The target is an antibiotic biosynthesis monooxygenase from an Alphaproteobacteria bacterium.

Target sequence: MPKIIEKGTPMSQVMIVVEFETKPEHRSQFIDLMREHAERSRRDDGCLQFDLMLPKDDDKHVFLVEKWRDQEALEAHAKGPMPGNTYKDWIVGRKVARGAPAD

Starting nanobody, numbered sequentially rather than by an antibody scheme: QVQLAETGGGLVQPGGARTLSCAASESVSSMVSMGWYRQAPGKPRELVAEIRRGGALFYGDSLKGRFTISRDNAANTVNLQMNNLAPEDTALYYCNALASRGSWEYFYWGQGTQVTVSS

A model of the two together, with the target as the first chain:
């Protein structure tokens, strides 16, 4: 009986929340870009969650909520540039929280 | 507030070389990333090169191989060496920095330096 070699080592999931502060005149452009980015990113190997979240009572911020199978999958995804490269003109800044799922 | 000052632009002949330098008001080694972007008239700003705090390098798709980004901690600059310049490299070249402020990271741009490659 063959061993379960294909599983390899247990994988530690990585969760990421990114909060962007958008410039008011570029908010819709940024949202469109991030929607495209999320759609593409969900197809990357090891992407378990990649959601664009729009705050209900806030028109300044946009969130990405991400979960990755392991650090290697996240690093492979992160090596590509952001689509468009123009998004830096559309935002004031960002806040990034990184961690592991509690469960 | 991070201030960025680009130098090294000017007129250059095709096939020539030029080094752009970006001086920062804060330590370049403390930035999350720094990079060079360019904008030709009527076109969007595009990535030329980026260096991240850990040393990782990224280049624009059409520019890799002719341009080299480096960080000089002693001079507190980030430099772009451009070789074999062609008229299509004519653009306003901008320095960009991503700086950490507590939980937030903010983007800062320089005013740009013009590189003109005349045939």
């Amino acid at each position: 009986m063959p061993k379960i070699i294909e599983k390899g080592t247990p994988m530690s999931q990585v969760m990421i929340v990114v909060e962007f502060e958008t410039k008011p005149e570029h908010r819709s452009q940024f949202i469109d870009l991030m929607r495209e980015h999320a759609e593409r990113s969900r197809r990357d190997d090891g992407c378990l969650q990649f959601d664009l979240m729009l705050p209900k009572d806030d028109d300044k911020h946009v969130f990405l909520v991400e979960k990755w199978r392991d650090q290697e999958a996240l690093e492979a995804h992160a090596k590509g540039p952001m689509p468009g490269n123009t998004y830096k003109d559309w935002i004031v800044g960002r806040k990034v929280a990184r961690g592991a799922p509690a469960d | 507030q991070v201030q960025l000052a680009e130098t090294g632009g000017g007129l250059v002949q095709p096939g020539g070389a030029r080094t752009l330098s970006c001086a920062a008001s804060e330590s370049v080694s403390s930035m999350v990333s720094m990079g060079w972007y360019r904008q030709a008239p009527g076109k969007p700003r595009e990535l030329v090169a980026e260096i991240r705090r850990g040393g990782a390098l990224f280049y624009g798709d059409s520019l890799k191989g002719r341009f080299t980004i480096s960080r000089d901690n002693a001079a507190n600059t980030v430099n772009l060496q451009m070789n074999n310049l062609a008229p299509e490299d004519t653009a306003l070249y901008y320095c960009n920095a991503l700086a950490s402020r507590g939980s937030w990271e903010y983007f800062y741009w320089g005013q740009g330096t013009q590189v003109t490659v005349s045939s």

All structures and binding outcomes here are computed predictions, not laboratory measurements.

## Variant 1

In the starting design, the binder's Glu50 forms a salt bridge with target Lys88, which Asn96 grazes. Phe58 rests on target Lys79, and Trp104 lies across target Glu19, Glu21, Gly93, Arg94 and Lys95. What does E50Q+F58Y+N96Q+W104H do?

Prediction: Computed binding goes down, and the binder cannot be placed reliably. Removing a charge and shrinking a broad ring could both contribute.

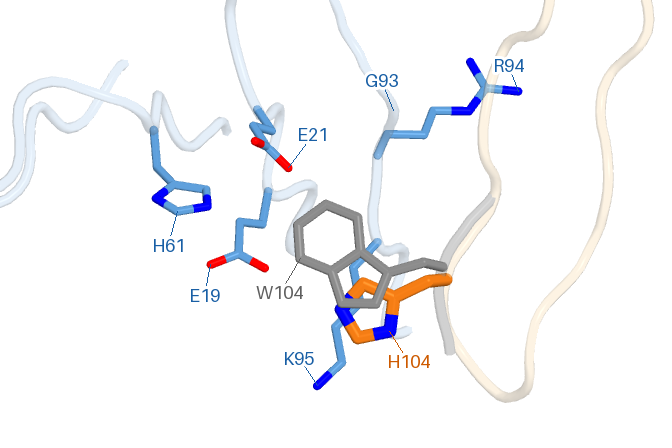
W104H beside target Glu19, Glu21 and Gly93 to Lys95, with the old side chain gray, the new one orange and the target blue. These views use one predicted model apiece and draw its polar contacts as dashes; a bond that most other predictions lack is treated as absent in the text.

## Variant 2

The binder's Arg52 brushes target Ala78, Glu105 holds target Arg94 by a salt bridge and a backbone hydrogen bond, and Phe107 leans on target Lys88 and Ile91. How does R52F+W104Y+E105S+F107D fare?

Prediction: The predicted loss is large, with no dependable pose. One possible cost is putting charged aspartate against the target's nonpolar Ile91.

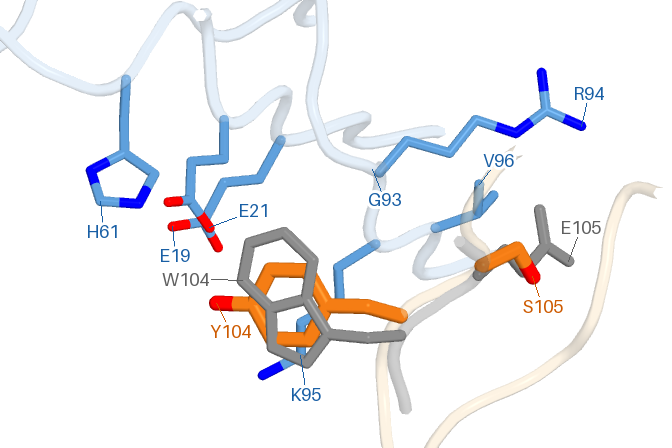
W104Y+E105S, laid onto the earlier pose, near target Glu19, Glu21 and Arg94.

## Variant 3

R52I+S103F+W104L+E105D shortens the binder's acid facing target Arg94, replaces the broad Trp104 and enlarges Ser103, which touches target Lys95. Is keeping the negative charge enough?

Prediction: This is a much poorer predicted binder, and its placement is uncertain. Aspartate may lack the reach, or leucine may cover too little of the tryptophan's patch.

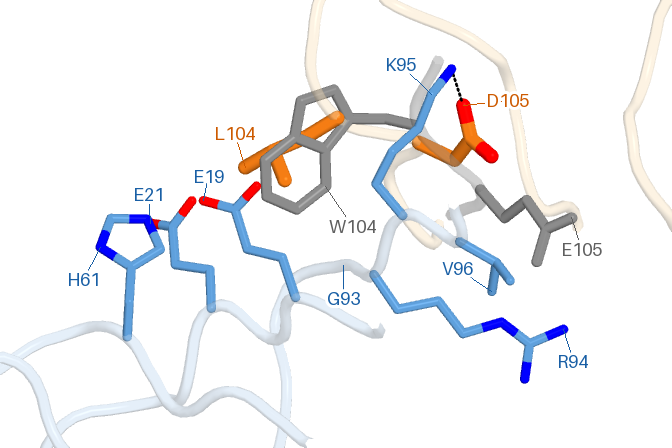
W104L+E105D near target Glu19, Glu21, Arg94 and Lys95.

## Variant 4

E105W alone replaces the binder's salt-bridge partner for target Arg94. Tryptophan can stack against arginine, so can it stand in?

Prediction: Predicted affinity decreases sharply, and no convincing complex forms. The loss belongs to position 105, which probably suits a slender polar side chain better than a bulky ring.

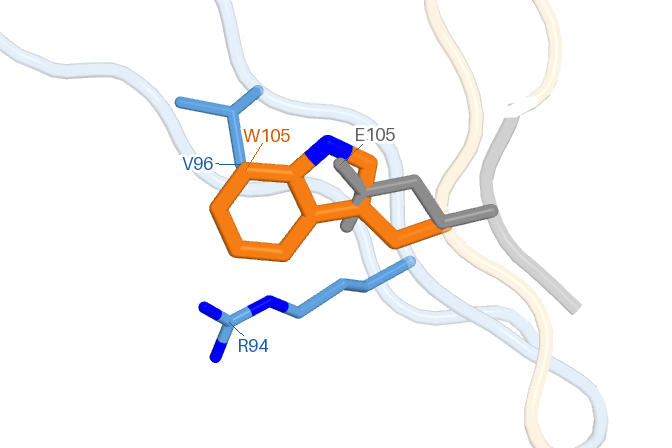
E105W beside target Arg94 and Val96.

## Variant 5

N96D+S103M+E105M+F107D puts acids at the binder's Asn96 and Phe107, both near target Lys88, and methionines at the positions touching target Lys95 and Arg94. Will the added acids help?

Prediction: The combination is computed to be strongly unfavorable, leaving the pose unresolved. Any attraction to the lysine may be outweighed by losing nonpolar contact at 107 and a polar tip at 105.

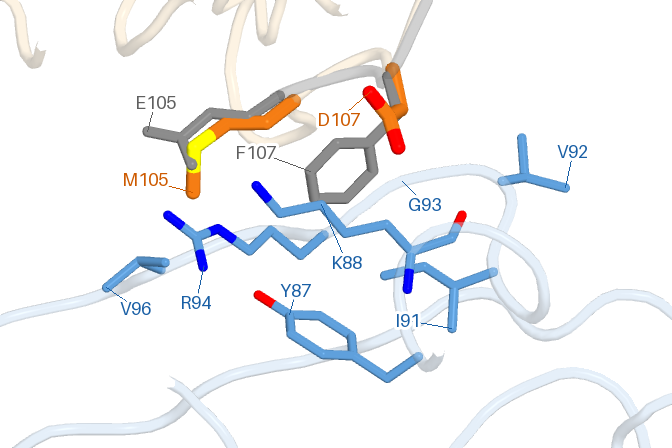
F107D+E105M, laid onto the earlier pose, near target Lys88, Ile91 and Arg94.

## Variant 6

The binder's Arg52 and Leu98 only skim target Ala78 and Arg94, respectively. Does R52L+L98F matter?

Prediction: Computed binding falls steeply, and the binder has no trustworthy position. Such faint original contacts do not explain the drop.

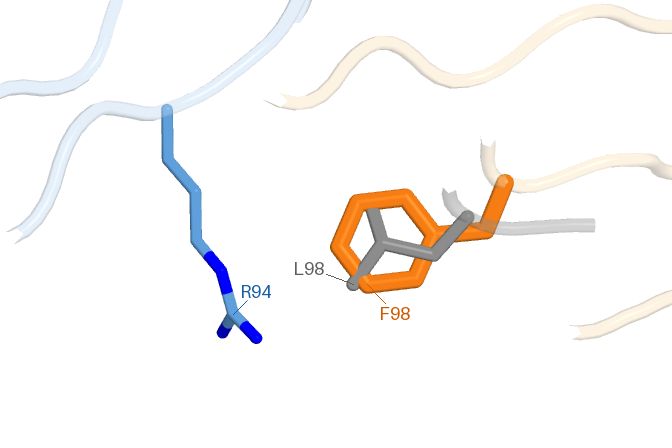
L98F beside target Arg94.

## Variant 7

S103P+Y106F alters the binder's third hypervariable loop, CDR3, where Ser103 meets target Lys95 and Tyr106 meets target Val92. What follows from a proline and one less aromatic hydroxyl?

Prediction: A large predicted loss follows, with the docking in doubt. Proline restricts the backbone and might distort the loop, though its effect is not isolated.

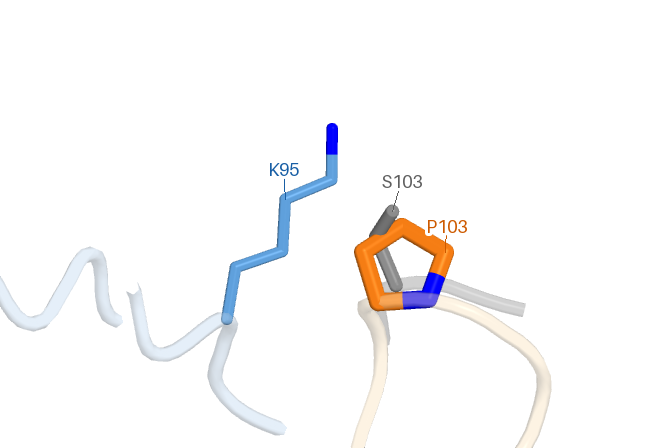
S103P beside target Lys95.

## Variant 8

F58L+N96V+S103Y+Y106L turns the binder's rings against target Lys79 and Val92 into leucines, and changes its small polar residues near target Lys88 and Lys95. Is the exchange worthwhile?

Prediction: The variant is a poorer predicted binder and cannot be positioned with confidence. Reduced ring contact is one possible cause among several.

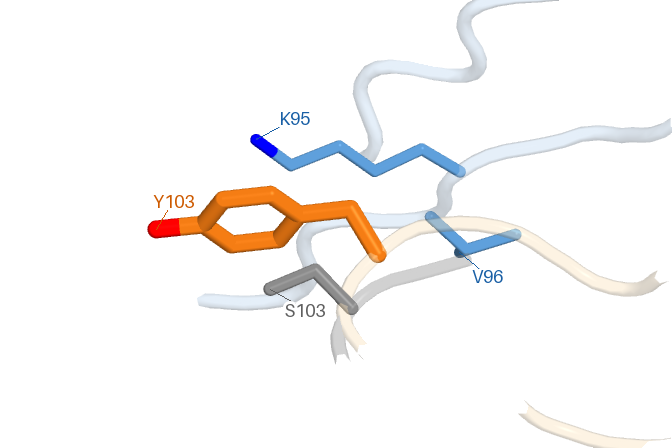
S103Y, laid onto the earlier pose, beside target Lys95 and Val96.

## Variant 9

S103G+W104Y+Y106F+F107W changes the binder's CDR3 residues lying along target Val92 to Lys95, and enlarges the ring against target Lys88 and Ile91. Are the aromatics interchangeable?

Prediction: Predicted affinity decreases greatly, and no clear binding mode emerges. Tryptophan may be too large at 107, while glycine could loosen the loop.

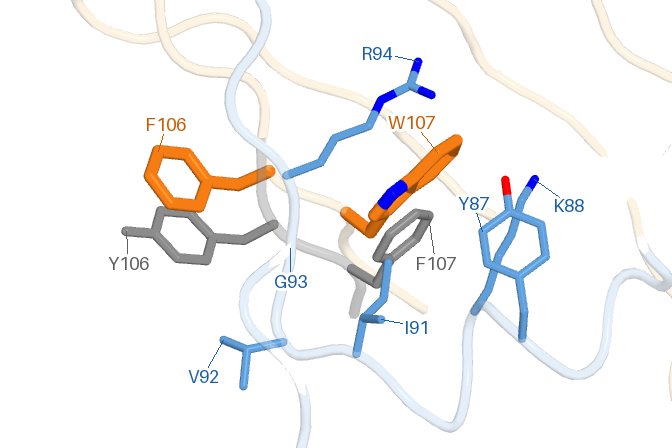
F107W+Y106F near target Lys88, Ile91 and Val92.

## Variant 10

R52P+F58Q+Y106F+F107L replaces the binder's contacts with target Ala78 and Lys79, trims the tyrosine on target Val92, and removes the ring against target Lys88 and Ile91. Which way does binding move?

Prediction: Computed binding is about unchanged, so the starting design remains the running best. Binder Pro52 and Gln58 make no lasting contact, while Phe106 still touches target Val92. Leu107 keeps the old contacts and adds a backbone hydrogen bond to that valine, perhaps offsetting losses elsewhere.

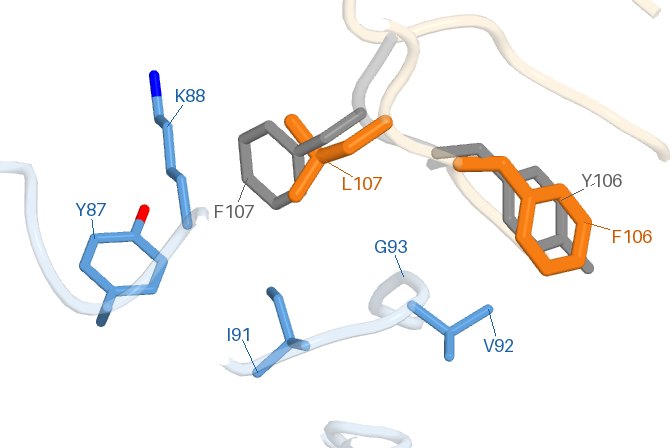
F107L+Y106F near target Lys88, Ile91 and Val92.

## Variant 11

R52K+F58H+N96I+S103W changes the binder residues next to target Ala78, Lys79, Lys88 and Lys95, in that order. Does a large ring at 103 pay off in this company?

Prediction: The set is computed to be highly unfavorable, with an unreliable pose. Every replacement of binder Ser103 so far accompanies a loss, but always alongside other substitutions.

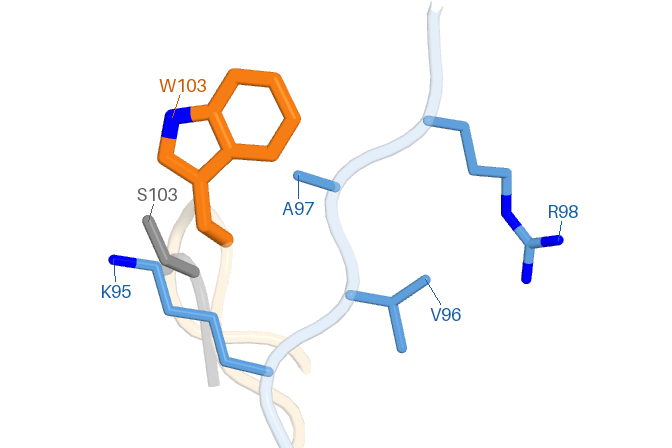
S103W near target Lys95 to Arg98.

## Variant 12

R52I+E105Q removes the binder's light touch on target Ala78 and neutralizes the glutamate paired with target Arg94. What happens without that salt bridge?

Prediction: Predicted affinity increases, and this variant becomes the running best. Binder Ile52 has no persistent contact. Gln105 keeps the backbone hydrogen bond to target Arg94 and makes another in place of the salt bridge. Length and polarity seem to matter more here than charge, although the two substitutions share the credit.

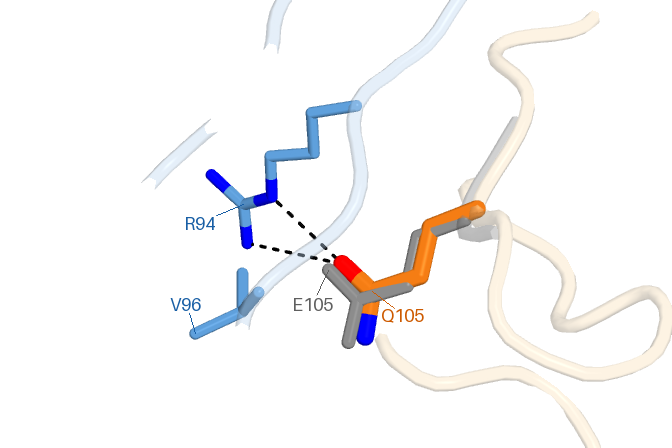
E105Q beside target Arg94 and Val96.

## Variant 13

On the new running best, F107I swaps the binder's ring against target Lys88 and Ile91 for a smaller, branched side chain. Does it fit as well?

Prediction: This is a much better predicted binder, and it becomes the running best. Ile107 touches the same target residues, and binder Asn96 gains a hydrogen bond to target Lys88. The compact isoleucine may let its neighbors settle more closely around the lysine.

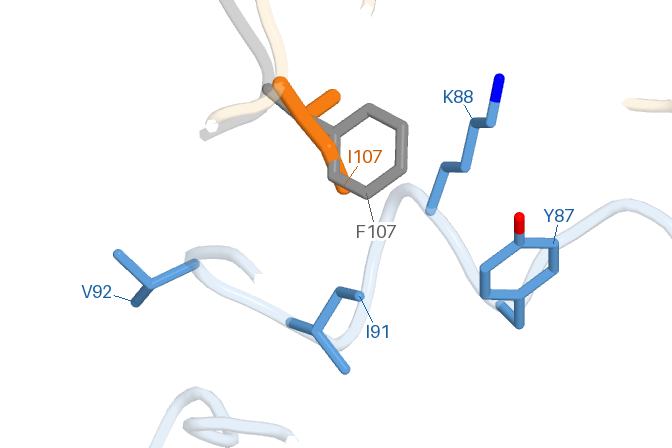
F107I near target Tyr87, Lys88, Ile91 and Val92.

## Variant 14

The binder's Ser33 grazes target Lys88, Tyr106 rests on target Val92, and Ile52 and Ser100 make no regular contact. What does S33D+I52R+S100P+Y106R bring?

Prediction: It brings a predicted gain, and all four substitutions enter the running best. Binder Asp33 forms a salt bridge with target Lys88, and the restored Arg52 hydrogen-bonds to the backbone of target Ala78. Arg106 pairs with target Glu21 while still touching Val92, and Pro100 has no stable contact.

The new charge pairs plausibly outweigh what is lost: binder Tyr37's hydrogen bond to target Lys88, and the contacts of binder Pro44 and Leu47 with target Thr86 and Asn85.

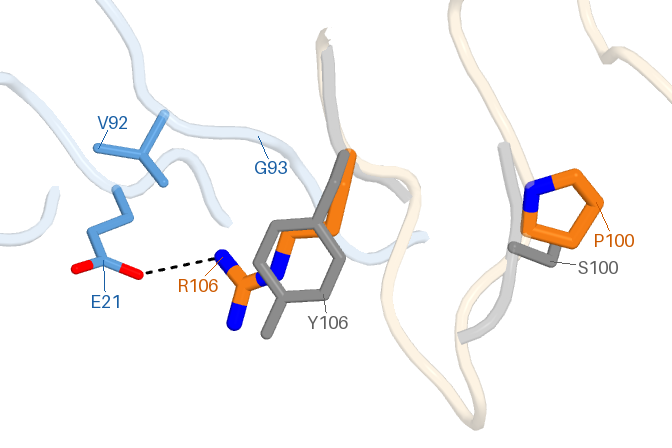
Y106R+S100P, with target Glu21, Val92 and Gly93.

## Variant 15

The binder's Asn96 now hydrogen-bonds to target Lys88, while Leu98 skims target Arg94. N96E+L98D offers acids to these basic residues. Does the pairing help?

Prediction: Computed binding goes down. Binder Glu96 does form a salt bridge with target Lys88, Asp98 bridges to both Lys88 and Arg94, and Leu47 regains target Asn85. With binder Asp33 and Glu50 already at the lysine, more acids may repel one another and be costly to strip of water.

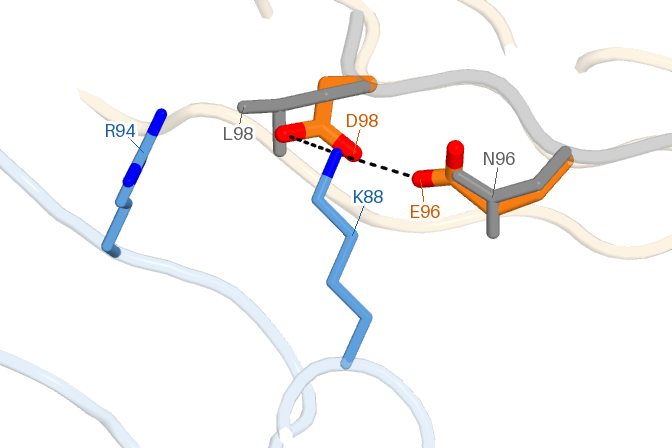
N96E+L98D beside target Lys88 and Arg94.

## Variant 16

R52Y+F58Y+L98E+I107L changes the binder residues at target Ala78, Lys79 and Arg94. It also replaces Ile107, which touches target Lys88 and Ile91 and by now shares a backbone hydrogen bond with Val92. How does it compare with the running best?

Prediction: Predicted affinity decreases. Binder Tyr52 loses the bond to target Ala78, and Tyr58 only brushes that alanine. Leu107 keeps the old contacts and also leans on target Val92. Glu98 forms a salt bridge with target Arg94, but Gln105 loses its side-chain hold there, suggesting that the two compete.

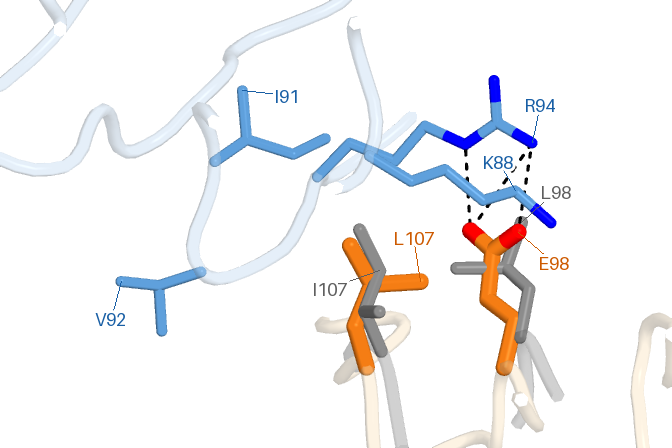
I107L+L98E near target Lys88, Ile91, Val92 and Arg94.

## Variant 17

D33A+F58M+S103I+R106K removes the binder's Asp33 charge at target Lys88, alters its contacts with target Lys79 and Lys95, and offers target Glu21 lysine in place of arginine. Does the interface tolerate this?

Prediction: The predicted loss is large, and the pose becomes uncertain. Alanine cannot form a salt bridge and lysine has less reach than arginine, so either could contribute.

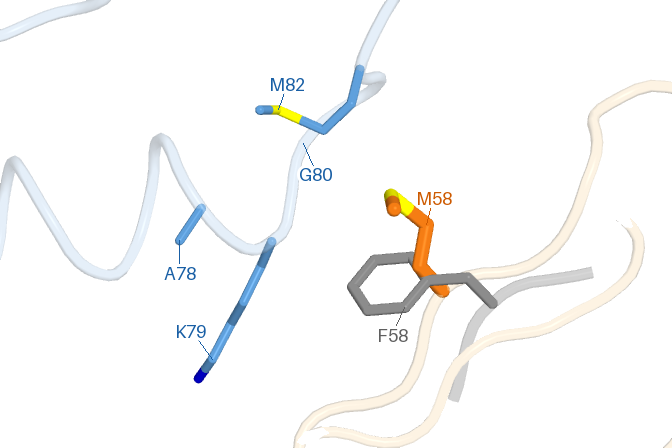
F58M near target Ala78, Lys79, Gly80 and Met82.

## Variant 18

D33G+E50Q+R52S+I107V takes away the binder's acids at target Lys88, shortens the arginine bonded to target Ala78, and trims Ile107 beside the lysine. Can neutral, mostly smaller residues do the job?

Prediction: Computed binding goes far down. Binder Gly33 and Ser52 have no lasting contact, and Gln50 keeps only a hydrogen bond to target Lys88. Val107 holds target Ile91 and Val92 but leaves the lysine, while Leu47 returns to target Asn85. The weakened grip on Lys88 is the likeliest cause.

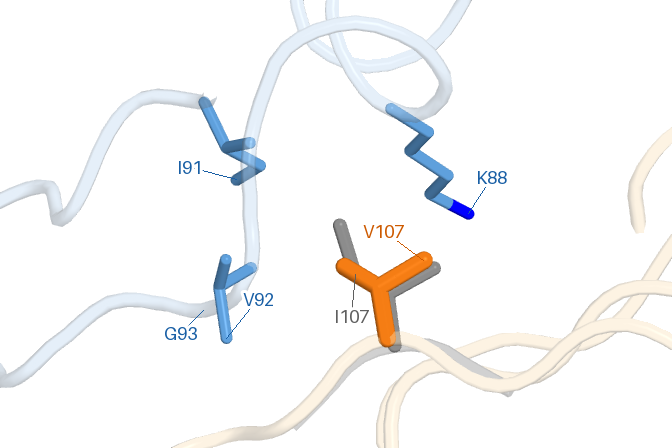
I107V near target Lys88, Ile91, Val92 and Gly93.

## Variant 19

D33S+R106G replaces the binder residues that form salt bridges with target Lys88 and Glu21. Can other contacts take over?

Prediction: The pair is computed to be unfavorable. Binder Ser33 hydrogen-bonds to target Lys88, but Gly106 only grazes target Val92 and Gly93. Binder Ser103 gains a backbone hydrogen bond with target Val96, Ile107 reaches target Gly93, and Trp104 trades target Glu19 for Val92. These shifts apparently do not repay the missing charge pairs.

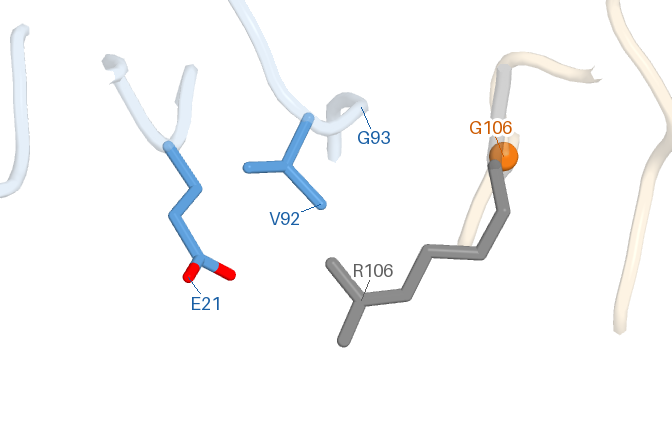
R106G beside target Glu21, Val92 and Gly93.

## What the predictions favor

The overall best is variant 14, a far better predicted binder than the start, with a confidently modelled interface. It carries S33D+S100P+E105Q+Y106R+F107I.

Final sequence: QVQLAETGGGLVQPGGARTLSCAASESVSSMVDMGWYRQAPGKPRELVAEIRRGGALFYGDSLKGRFTISRDNAANTVNLQMNNLAPEDTALYYCNALAPRGSWQRIYWGQGTQVTVSS

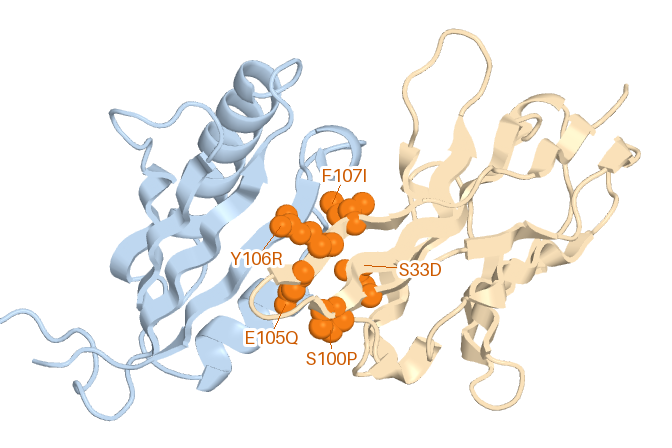
The final complex, with the target pale blue, the binder pale orange and the side chains that differ from the start as orange spheres.

The predictions favor surrounding target Lys88 with acids at binder positions 33 and 50, a neutral hydrogen-bonding asparagine at 96, and nonpolar contact from 107 and Trp109. Isoleucine at 107, which also meets target Ile91, gives the only predicted gain traced to a single substitution.

Along the target strand from Val92 to Lys95, they favor backbone hydrogen bonds from binder positions 105 and 107. Position 105 suits a long polar glutamine facing target Arg94, and 106 an arginine reaching target Glu21. The binder's small Ser103 and broad Trp104 seem worth keeping, though neither is changed alone. At the edges, binder Arg45 pairs with target Asp89, Arg52 bonds to the backbone of target Ala78, and Phe58 rests on target Lys79.

The clearest thing to avoid is tryptophan at binder position 105. Evidence from combined substitutions also argues against aspartate or tryptophan at 107, against removing the acids around target Lys88, and against adding more at 96 and 98, where extra salt bridges come with lower predicted affinity.